# Side Chains at the Interface: An Antibody Against an HMA Domain-Containing Protein

The surface at issue was a compact patch on an HMA domain-containing protein from Liquorilactobacillus. One side of it was a loop, Ala28 to Asp32, rich in small residues and exposed backbone and ending in an acidic side chain. Next to it lay Asn45, Gly46 and His47, and beyond them a helix offering Ala51, Glu52 and Thr55. The patch therefore mixed shallow greasy spots, negative charge and open backbone.

The target's sequence was: MEQEKVVISGMKCSGCVDKVQNSFQKLAGVSDVKVSLADKQAVFNGHASLAELNTALAGTHYHAEKIID

The binder was an antibody Fv, a heavy and a light variable domain, numbered sequentially along each chain.

The starting heavy and light chains were: VH: QVQLVQSGAEVKKPGSSVKVSCKASGGSSRRYYISWVRQAPGQGLEWMGRIDPNKGTTNYAQKFQGRVTITADKSTSTAYMELSSLRSEDTAVYYCARSEYLDDIYSFAFQYWGQGTLVTVSS VL: DIQMTQSPSSVSASVGDRVTITCRASQGIFDRLAWYQQTPGKAPKLLIYAASTLLSGVPSRFSGSGSGTDFTLTISSLQPEDFATYYCQQLLLKPGTFGPGTKVDIK

Modelled complex:
């Protein structure tokens, strides 16, 4: 099973978690998205480039900064 | 060499439900989805939904939300698609397809397809 | 949802002809596009993924190009077995939307 972690900027409140999760879950190559406000990160199964992640966040103030691990 | 074998053709009355099976054999241990795609007579391909058989996570097309249920049984390597409240316009060939990442970590496609199951809805 | 269109809807061609089919997405999809061939009575068969990568075992007369919104499938010299319907599919967002298809008929 392949997981990716991504650092997210712009998350200030608990409502941000749901919005980021819903945005990333639109991506066909992504599943099982979990977002942590405390860690400022999302974890998901599958693969997406940083450009694709930010396309999914278009129209929000959230930004995918870096894919880690 | 992955093979997907589907259950046989069915004739259903309007208002009833149908459950089509898709048994997988062979293949890799890589992560994959089983998707369901239908094709009405003389028409194109329409994606209905998918399941991750290991996690049980499903995603459905909005058009079918509330009418379609996709499940999987890991012990038999079989996925199922159940469509309820059937109407005549649900007459179609229903395919299962296995989608997985190919040689590129960002490349994703429906490489393996079942033979199709004709479901006819008529009074 | 991302809408997919294809052009032409059908084409009549002879063996040996060069055939070009186009596919357009309603928004940018990078290279997240696949091409499928379907002969009557059979399931679709994957030809090309990632817009331009030929699946192993697919004849080299098939090629794909494009990125963003505009994509093409080209058959450099049509063979008798290539008379079929061809579908594109976007694979950036759920649902992975298919184009309406292009039928390639014998002239």
């Amino acid at each position: 099973m392949e997981q990716e972690k991504v650092v997210i900027s712009g998350m200030k409140c608990s409502g941000c978690v749901d919005k980021v999760q819903n945005s990333f879950q639109k991506l066909a190559g992504v599943s099982d998205v979990k977002v942590s406000l405390a860690d400022k990160q999302a974890v998901f199964n599958g693969h997406a480039s940083l450009a694709e992640l930010n396309t999914a966040l278009a129209g929000t103030h959230y930004h995918a900064e870096k894919i880690i691990d | 060499q992955v093979q997907l074998v589907q259950s046989g053709a069915e004739v259903k009355k309007p208002g009833s439900s149908v459950k089509v099976s898709c048994k997988a054999s062979g293949g890799s241990s890589r992560r994959y989805y089983i998707s369901w795609v239908r094709q009405a007579p003389g028409q194109g391909l329409e994606w209905m939904g998918r399941i991750d058989p290991n996690k049980g996570t499903t995603n459905y097309a909005q058009k079918f939300q509330g009418r379609v249920t996709i499940t999987a049984d890991k012990s038999t390597s079989t996925a199922y698609m159940e469509l309820s409240s059937l109407r005549s316009e649900d007459t179609a060939v229903y395919y299962c397809a296995r989608s997985e990442y190919l040689d590129d970590i960002y490349s994703f496609a429906f490489q393996y397809w079942g033979q199709g199951t004709l479901v006819t809805v008529s009074s | 949802d991302i809408q997919m269109t294809q052009s032409p809807s059908s084409v009549s061609a002879s063996v040996g002809d060069r055939v070009t089919i186009t596919c357009r997405a309603s928004q940018g999809i990078f290279d997240r596009l696949a091409w499928y061939q379907q002969t009557p009575g059979k399931a679709p068969k994957l030809l090309i993924y990632a817009a331009s990568t030929l699946l192993s075992g697919v004849p080299s007369r098939f090629s794909g190009s494009g990125s963003g919104t505009d994509f093409t499938l080209t058959i450099s010299s049509l063979q008798p077995e290539d008379f079929a319907t061809y579908y594109c599919q976007q694979l950036l967002l759920k649902p992975g939307t298919f184009g309406p298809g292009t039928k390639v008929d014998i002239k």

In the starting model, the light chain covered the helix. Light Phe30 packed on the target's Ala51, Glu52 and Thr55, light Arg32 formed a salt bridge with Glu52, and light Leu92 packed on Leu27 and Glu52. The side chain of light Lys94 hydrogen-bonded to the backbone of Gln25, Leu27 and Val30. The heavy chain covered the loop and His47, chiefly through Tyr33, Arg50, Tyr101 and Tyr106.

All the structures and outcomes below were computed by a model; nothing was measured. Each step was compared with the baseline, the best design so far.

## Step 1: heavy Tyr101→Ile and light Phe30→Gln

Together, these two swaps gave a predicted loss, so the starting design remained the baseline. Heavy Tyr101 had packed on the target's Gly29, Gly46 and His47 and hydrogen-bonded to the backbone of Gly29 and His47. Light Phe30 had lain against the helix at Ala51, Glu52 and Thr55. With both changed, the model could not place either new side chain reliably. Each swap removed an aromatic ring, which may have cost packing, but the pair could not show which change mattered more.

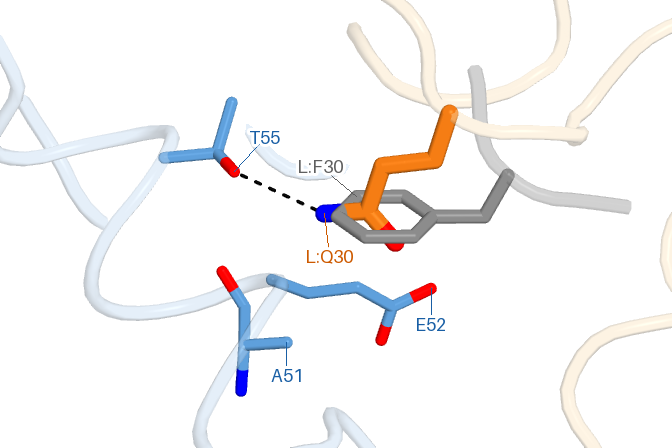
Close-up of light Phe30→Gln near the target's Ala51, Glu52 and Thr55, with the old side chain in gray, the new one in orange and the target's residues in blue. The close-ups each come from a single predicted structure, whose polar contacts are dashed; a bond that most other predictions lack is treated as absent in the text.

## Step 2: heavy Asp104→Pro

This single swap in the third heavy loop was computed to be favorable, a plain gain, and it became the new baseline. Neither heavy Asp104 nor its proline replacement held a steady contact with the target. Elsewhere, heavy Tyr33 lost its hydrogen bond to Ser31, heavy Arg50 lost the one to the backbone of Val30, and heavy Asp52 no longer sat near the like-charged Asp32. These contacts did not account for the gain. Proline stiffens a backbone, so a steadier loop was one possible reason.

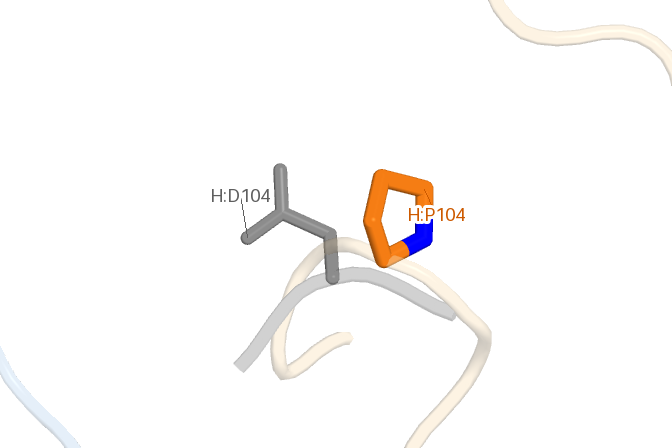
Close-up of heavy Asp104→Pro, with no target residue close enough to be drawn.

## Step 3: heavy Arg50→Lys and light Arg32→Tyr

Made together on the proline baseline, these swaps brought a large predicted loss and were not kept. Heavy Arg50 had hydrogen-bonded to the backbone of the target's Ala28, and light Arg32 had formed a salt bridge with Glu52. Neither replacement settled into a dependable position. Lysine kept the positive charge at heavy 50, whereas tyrosine gave it up at light 32. The lost charge opposite Glu52 may have hurt, though this step alone could not separate the two swaps.

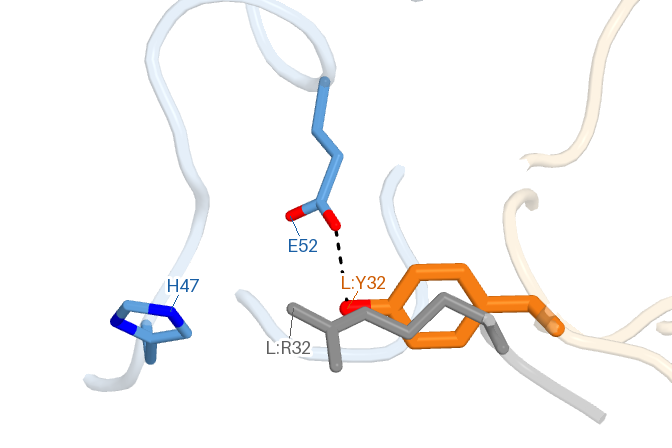
Close-up of light Arg32→Tyr near the target's His47 and Glu52.

## Step 4: heavy Arg50→Lys and light Leu91→Pro

Heavy Arg50→Lys returned with a different partner, and the pair was again computed to be strongly unfavorable; the baseline stood. Heavy Arg50 had reached the backbone of Ala28, while light Leu91 had only grazed that residue. The model was unsure where either new side chain belonged. Proline restricts the backbone and may have disturbed the light loop, but the lysine swap came with it, so the blame stayed shared.

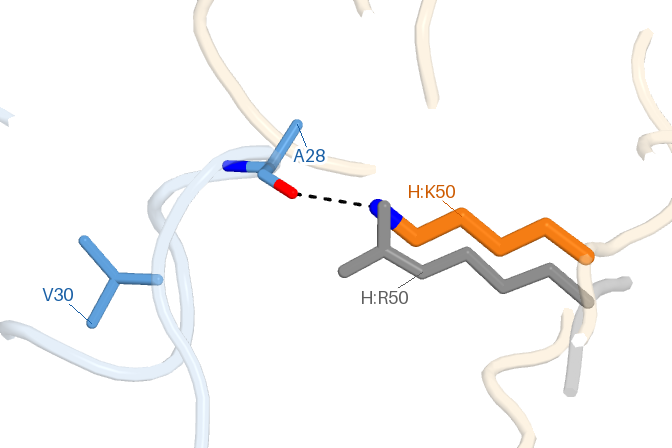
Close-up of heavy Arg50→Lys near the target's Ala28 and Val30.

## Step 5: heavy Thr57→Ser and light Leu92→Phe

A large predicted gain followed from this pair, and the baseline moved to the design carrying both. Light Leu92 had packed on the target's Leu27 and Glu52. Phenylalanine kept those contacts, added Thr55, and retained the backbone-to-backbone hydrogen bond with Ala28. Heavy Thr57 had scarcely met Asp32, and its serine replacement had no steady contact. Elsewhere, heavy Lys55 came to pack on Asp32, and light Arg32 gained a hydrogen bond to the backbone of His47. The larger greasy ring at light 92 probably helped by covering more surface, although the serine swap was never tested apart from it.

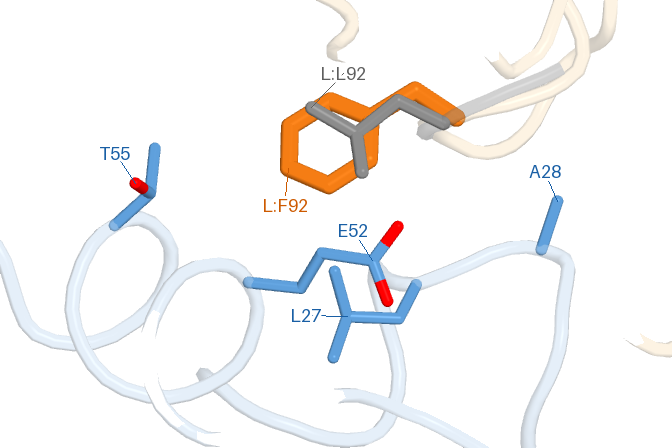
Close-up of light Leu92→Phe near the target's Leu27, Ala28, Glu52 and Thr55.

## Step 6: light Phe30→His

This swap left the prediction essentially unchanged, and the baseline kept its phenylalanine. Like light Phe30, histidine packed on the target's Ala51, Glu52 and Thr55, and it added a hydrogen bond to Thr55. Against that, heavy Lys55 stopped packing on Asp32 and light Arg32 lost its hydrogen bond to the backbone of His47, while heavy Phe108 began to pack on His47. Both side chains are aromatic rings, which may be why one could stand in for the other.

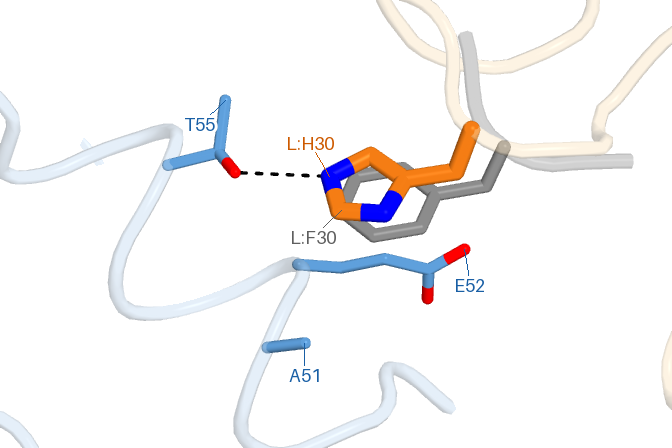
Close-up of light Phe30→His near the target's Ala51, Glu52 and Thr55.

## Step 7: light Arg32→Tyr

Tested alone on the current baseline, this swap was computed to be unfavorable by a wide margin, and arginine stayed. Light Arg32 had held a salt bridge with the target's Glu52 and a hydrogen bond to the backbone of His47. Tyrosine still packed on Glu52 and hydrogen-bonded to it, but it could not supply a positive charge. Losing that charge opposite an acidic residue was the likeliest reason. Heavy Lys55 also lost its packing on Asp32.

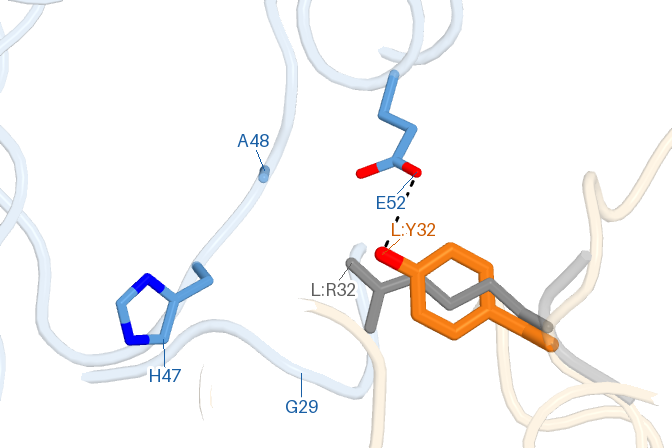
Close-up of light Arg32→Tyr near the target's Gly29, His47, Ala48 and Glu52.

## Step 8: light Leu93→Phe

Here the result was a plain predicted loss, and the baseline was not replaced. Light Leu93 had packed on the target's Lys26 and Leu27, and phenylalanine packed on the same two residues. Light Arg32 lost its hydrogen bond to the backbone of His47, but the same loss in Step 6 had come with no overall change. The contacts therefore explained little. The bulkier ring may simply have fitted less comfortably.

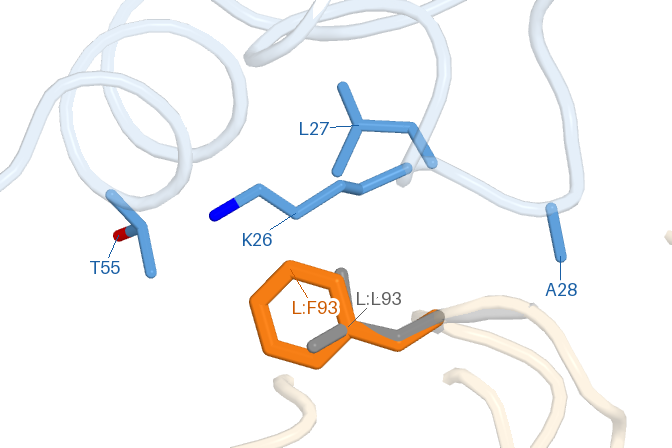
Close-up of light Leu93→Phe near the target's Lys26, Leu27, Ala28 and Thr55.

## Step 9: heavy Lys55→Ser and heavy Tyr101→Ile

These two swaps together made no real difference to the prediction, so the baseline carried on. Heavy Lys55 had packed on Asp32 and formed a salt bridge with it; serine made a hydrogen bond to the same residue. Heavy Tyr101, which in this baseline packed on the target's Glu2, gave way to an isoleucine without steady contact. The hydrogen bond from light Arg32 to the backbone of His47 also disappeared. A small polar side chain could apparently still satisfy Asp32, though opposing effects from the two swaps could not be ruled out.

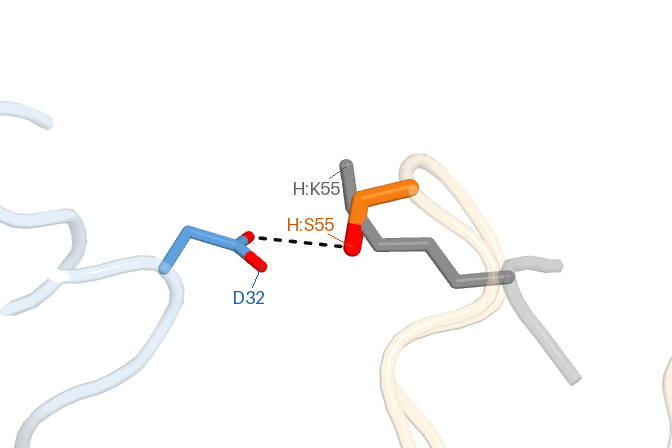
Close-up of heavy Lys55→Ser near the target's Asp32.

## Step 10: heavy Arg31→His, heavy Tyr106→Thr, heavy Phe108→Glu and light Arg32→Ser

The four swaps produced a large predicted loss, and none was carried forward. Heavy Arg31 had formed a salt bridge with Asp32 and a hydrogen bond to Ser31. Heavy Tyr106 had packed on His47, heavy Phe108 had lightly touched Ala28, and light Arg32 had paired with Glu52. No replacement found a position the model trusted. Losing the charge at light 32 was a plausible contributor, given Step 7, but the share due to each swap remained unknown.

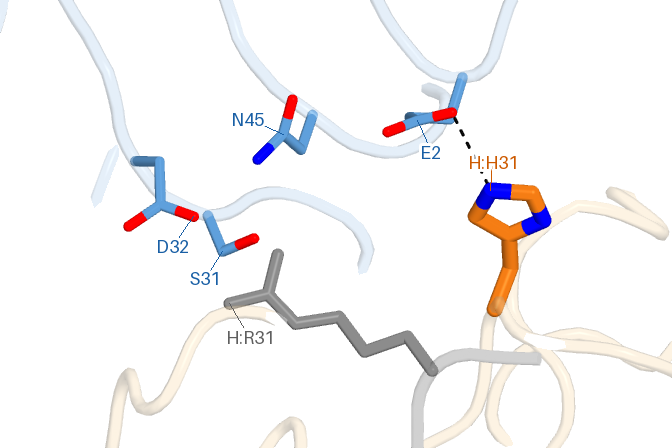
Close-up of heavy Arg31→His near the target's Glu2, Ser31, Asp32 and Asn45.

## Step 11: heavy Arg50→Lys

On its own, this swap was computed to be neutral, and the baseline retained arginine. In this baseline, heavy Arg50 made only slight contact with the target's Ala28, and lysine made no steady contact at all. With so little to lose, and the positive charge preserved, a flat result was reasonable. It also hinted that the partner swaps had mattered in Steps 3 and 4, although those began from an earlier baseline.

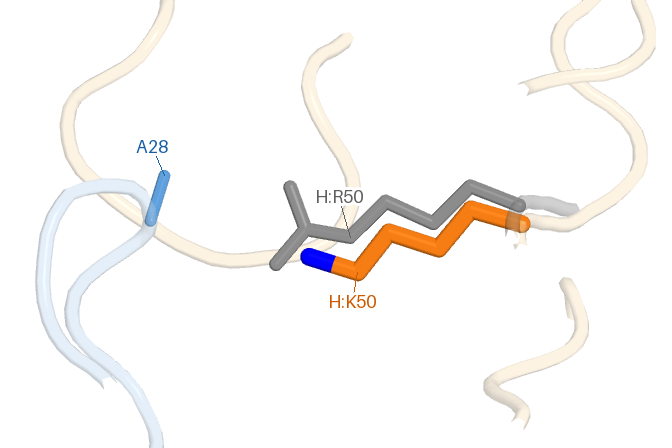
Close-up of heavy Arg50→Lys near the target's Ala28.

## Step 12: light Phe92→His

Replacing the phenylalanine gained in Step 5 brought a large predicted loss, and the baseline held. Light Phe92 had packed on the target's Leu27, Glu52 and Thr55. Histidine packed only on Glu52, though it hydrogen-bonded to that residue and kept the backbone-to-backbone bond with Ala28. Histidine is smaller and more polar, so the lost greasy packing probably outweighed the new hydrogen bond. Light Arg32 also lost its bond to the backbone of His47, and heavy Arg31 moved to pack on Glu2.

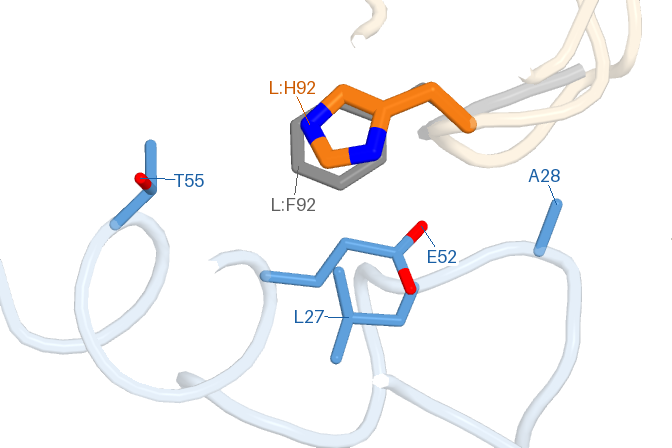
Close-up of light Phe92→His near the target's Leu27, Ala28, Glu52 and Thr55.

## Step 13: heavy Tyr101→His

No meaningful change was predicted for this swap, and the baseline was left as it was. Heavy Tyr101 had packed on the target's Glu2. Histidine did the same and added a hydrogen bond to it. That extra bond earned no visible advantage, perhaps because the smaller ring offered less surface for packing.

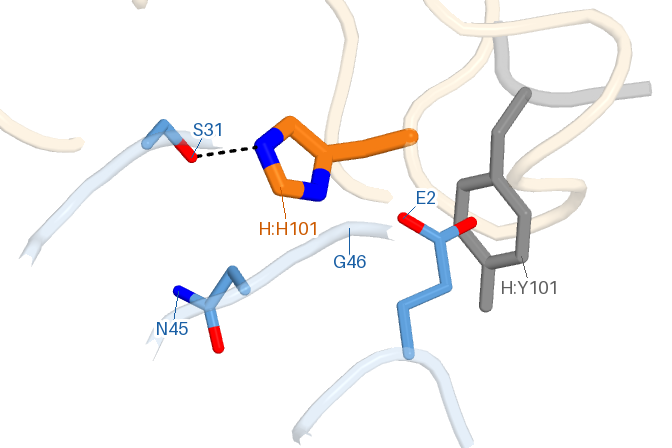
Close-up of heavy Tyr101→His near the target's Glu2, Ser31, Asn45 and Gly46, with the old binder laid onto the new pose.

## Step 14: light Leu91→Ala

This swap was computed to be unfavorable, a plain loss, and leucine remained in the baseline. Both side chains made only marginal contact with the target's Ala28, so direct contact did not explain the result. The heavy chain shifted around it: Tyr101 hydrogen-bonded to Ser31, Pro104 packed on His47, and the side chain of Ser107 bonded to the backbone of Ala28, while Tyr106 left His47. Light Arg32 lost its bond to the backbone of His47. The smaller alanine may have supported neighboring parts of the binder less well.

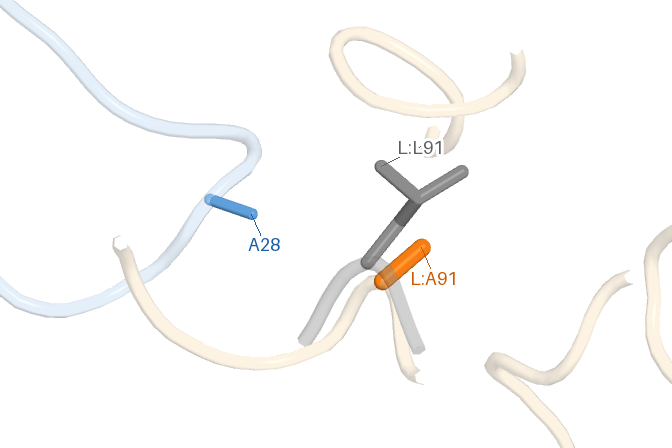
Close-up of light Leu91→Ala near the target's Ala28.

## Step 15: heavy Arg31→Asn, heavy Lys55→Ser, heavy Leu102→Asp and light Gly96→Leu

This group of four gave a plain predicted gain and became the new baseline. Heavy Arg31 had bonded to Ser31 and Asp32, whereas asparagine packed on the target's Met1 and Glu2. Heavy Ser55 replaced lysine's salt bridge to Asp32 with a hydrogen bond. Heavy Asp102 just touched Glu2, where leucine had made no steady contact, and light Leu96 packed on Ala28, which glycine had not reached. Heavy Tyr33, Tyr101 and Phe108 also gained packing, on Ser31, Asn45 and His47 respectively. New greasy contact from light Leu96 may have helped, but no single swap could claim the gain.

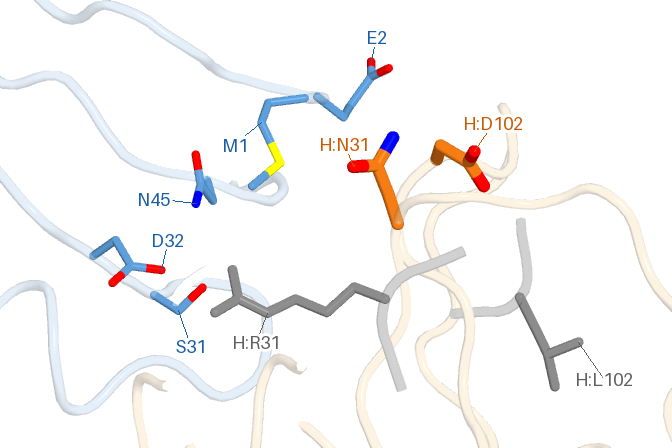
Close-up of heavy Arg31→Asn and heavy Leu102→Asp near the target's Met1, Glu2, Ser31, Asp32 and Asn45.

## The best design

The design from Step 15 was the overall best, with a large predicted gain over the start. It combined heavy Asn31, Ser55, Ser57, Asp102 and Pro104 with light Phe92 and Leu96.

Its heavy and light chains were: VH: QVQLVQSGAEVKKPGSSVKVSCKASGGSSRNYYISWVRQAPGQGLEWMGRIDPNSGSTNYAQKFQGRVTITADKSTSTAYMELSSLRSEDTAVYYCARSEYDDPIYSFAFQYWGQGTLVTVSS VL: DIQMTQSPSSVSASVGDRVTITCRASQGIFDRLAWYQQTPGKAPKLLIYAASTLLSGVPSRFSGSGSGTDFTLTISSLQPEDFATYYCQQLFLKPLTFGPGTKVDIK

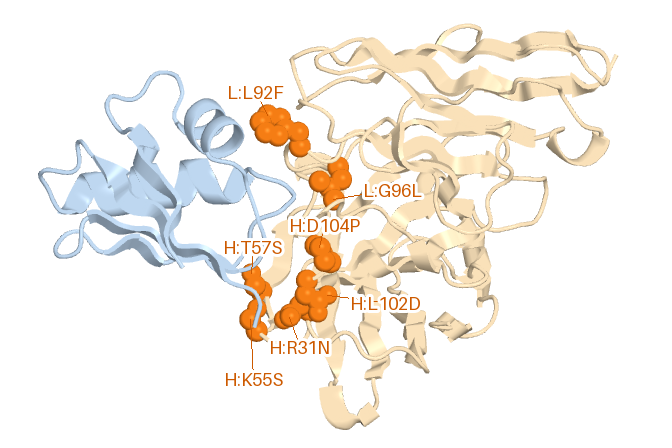
The whole final complex, with the target in pale blue, the binder in pale orange, and the side chains that differ from the start as orange spheres.

## What this target wants from a binder

The predictions favored a light chain that met the helix with both grease and charge. Light 92 called for a large, greasy side chain: phenylalanine arrived with a large gain, and histidine in its place cost much of the predicted benefit. Light 32 needed the positive charge of arginine opposite Glu52; tyrosine could touch that residue but did not replace the charge. Light 30 accepted phenylalanine or histidine, while glutamine was tried only alongside another swap and remained doubtful.

Light 91 and 93 were best left as leucine, since alanine at the first and phenylalanine at the second were both predicted losses. Light Lys94 bonded to the target's backbone in the first and last models, but it was never varied.

The heavy chain looked more forgiving. Position 50 tolerated lysine when tested alone, and position 101 tolerated histidine, or isoleucine when paired with Ser55. Position 55 suited a side chain able to bond with Asp32, whether lysine or serine. Proline at 104 was favored without any direct contact. Asparagine at 31, aspartate at 102 and light Leu96 succeeded only as part of a group, so their separate values stayed open.

The main things to avoid were removing the charge at light 32, making light 92 more polar, and assuming that a residue with little target contact could be changed freely.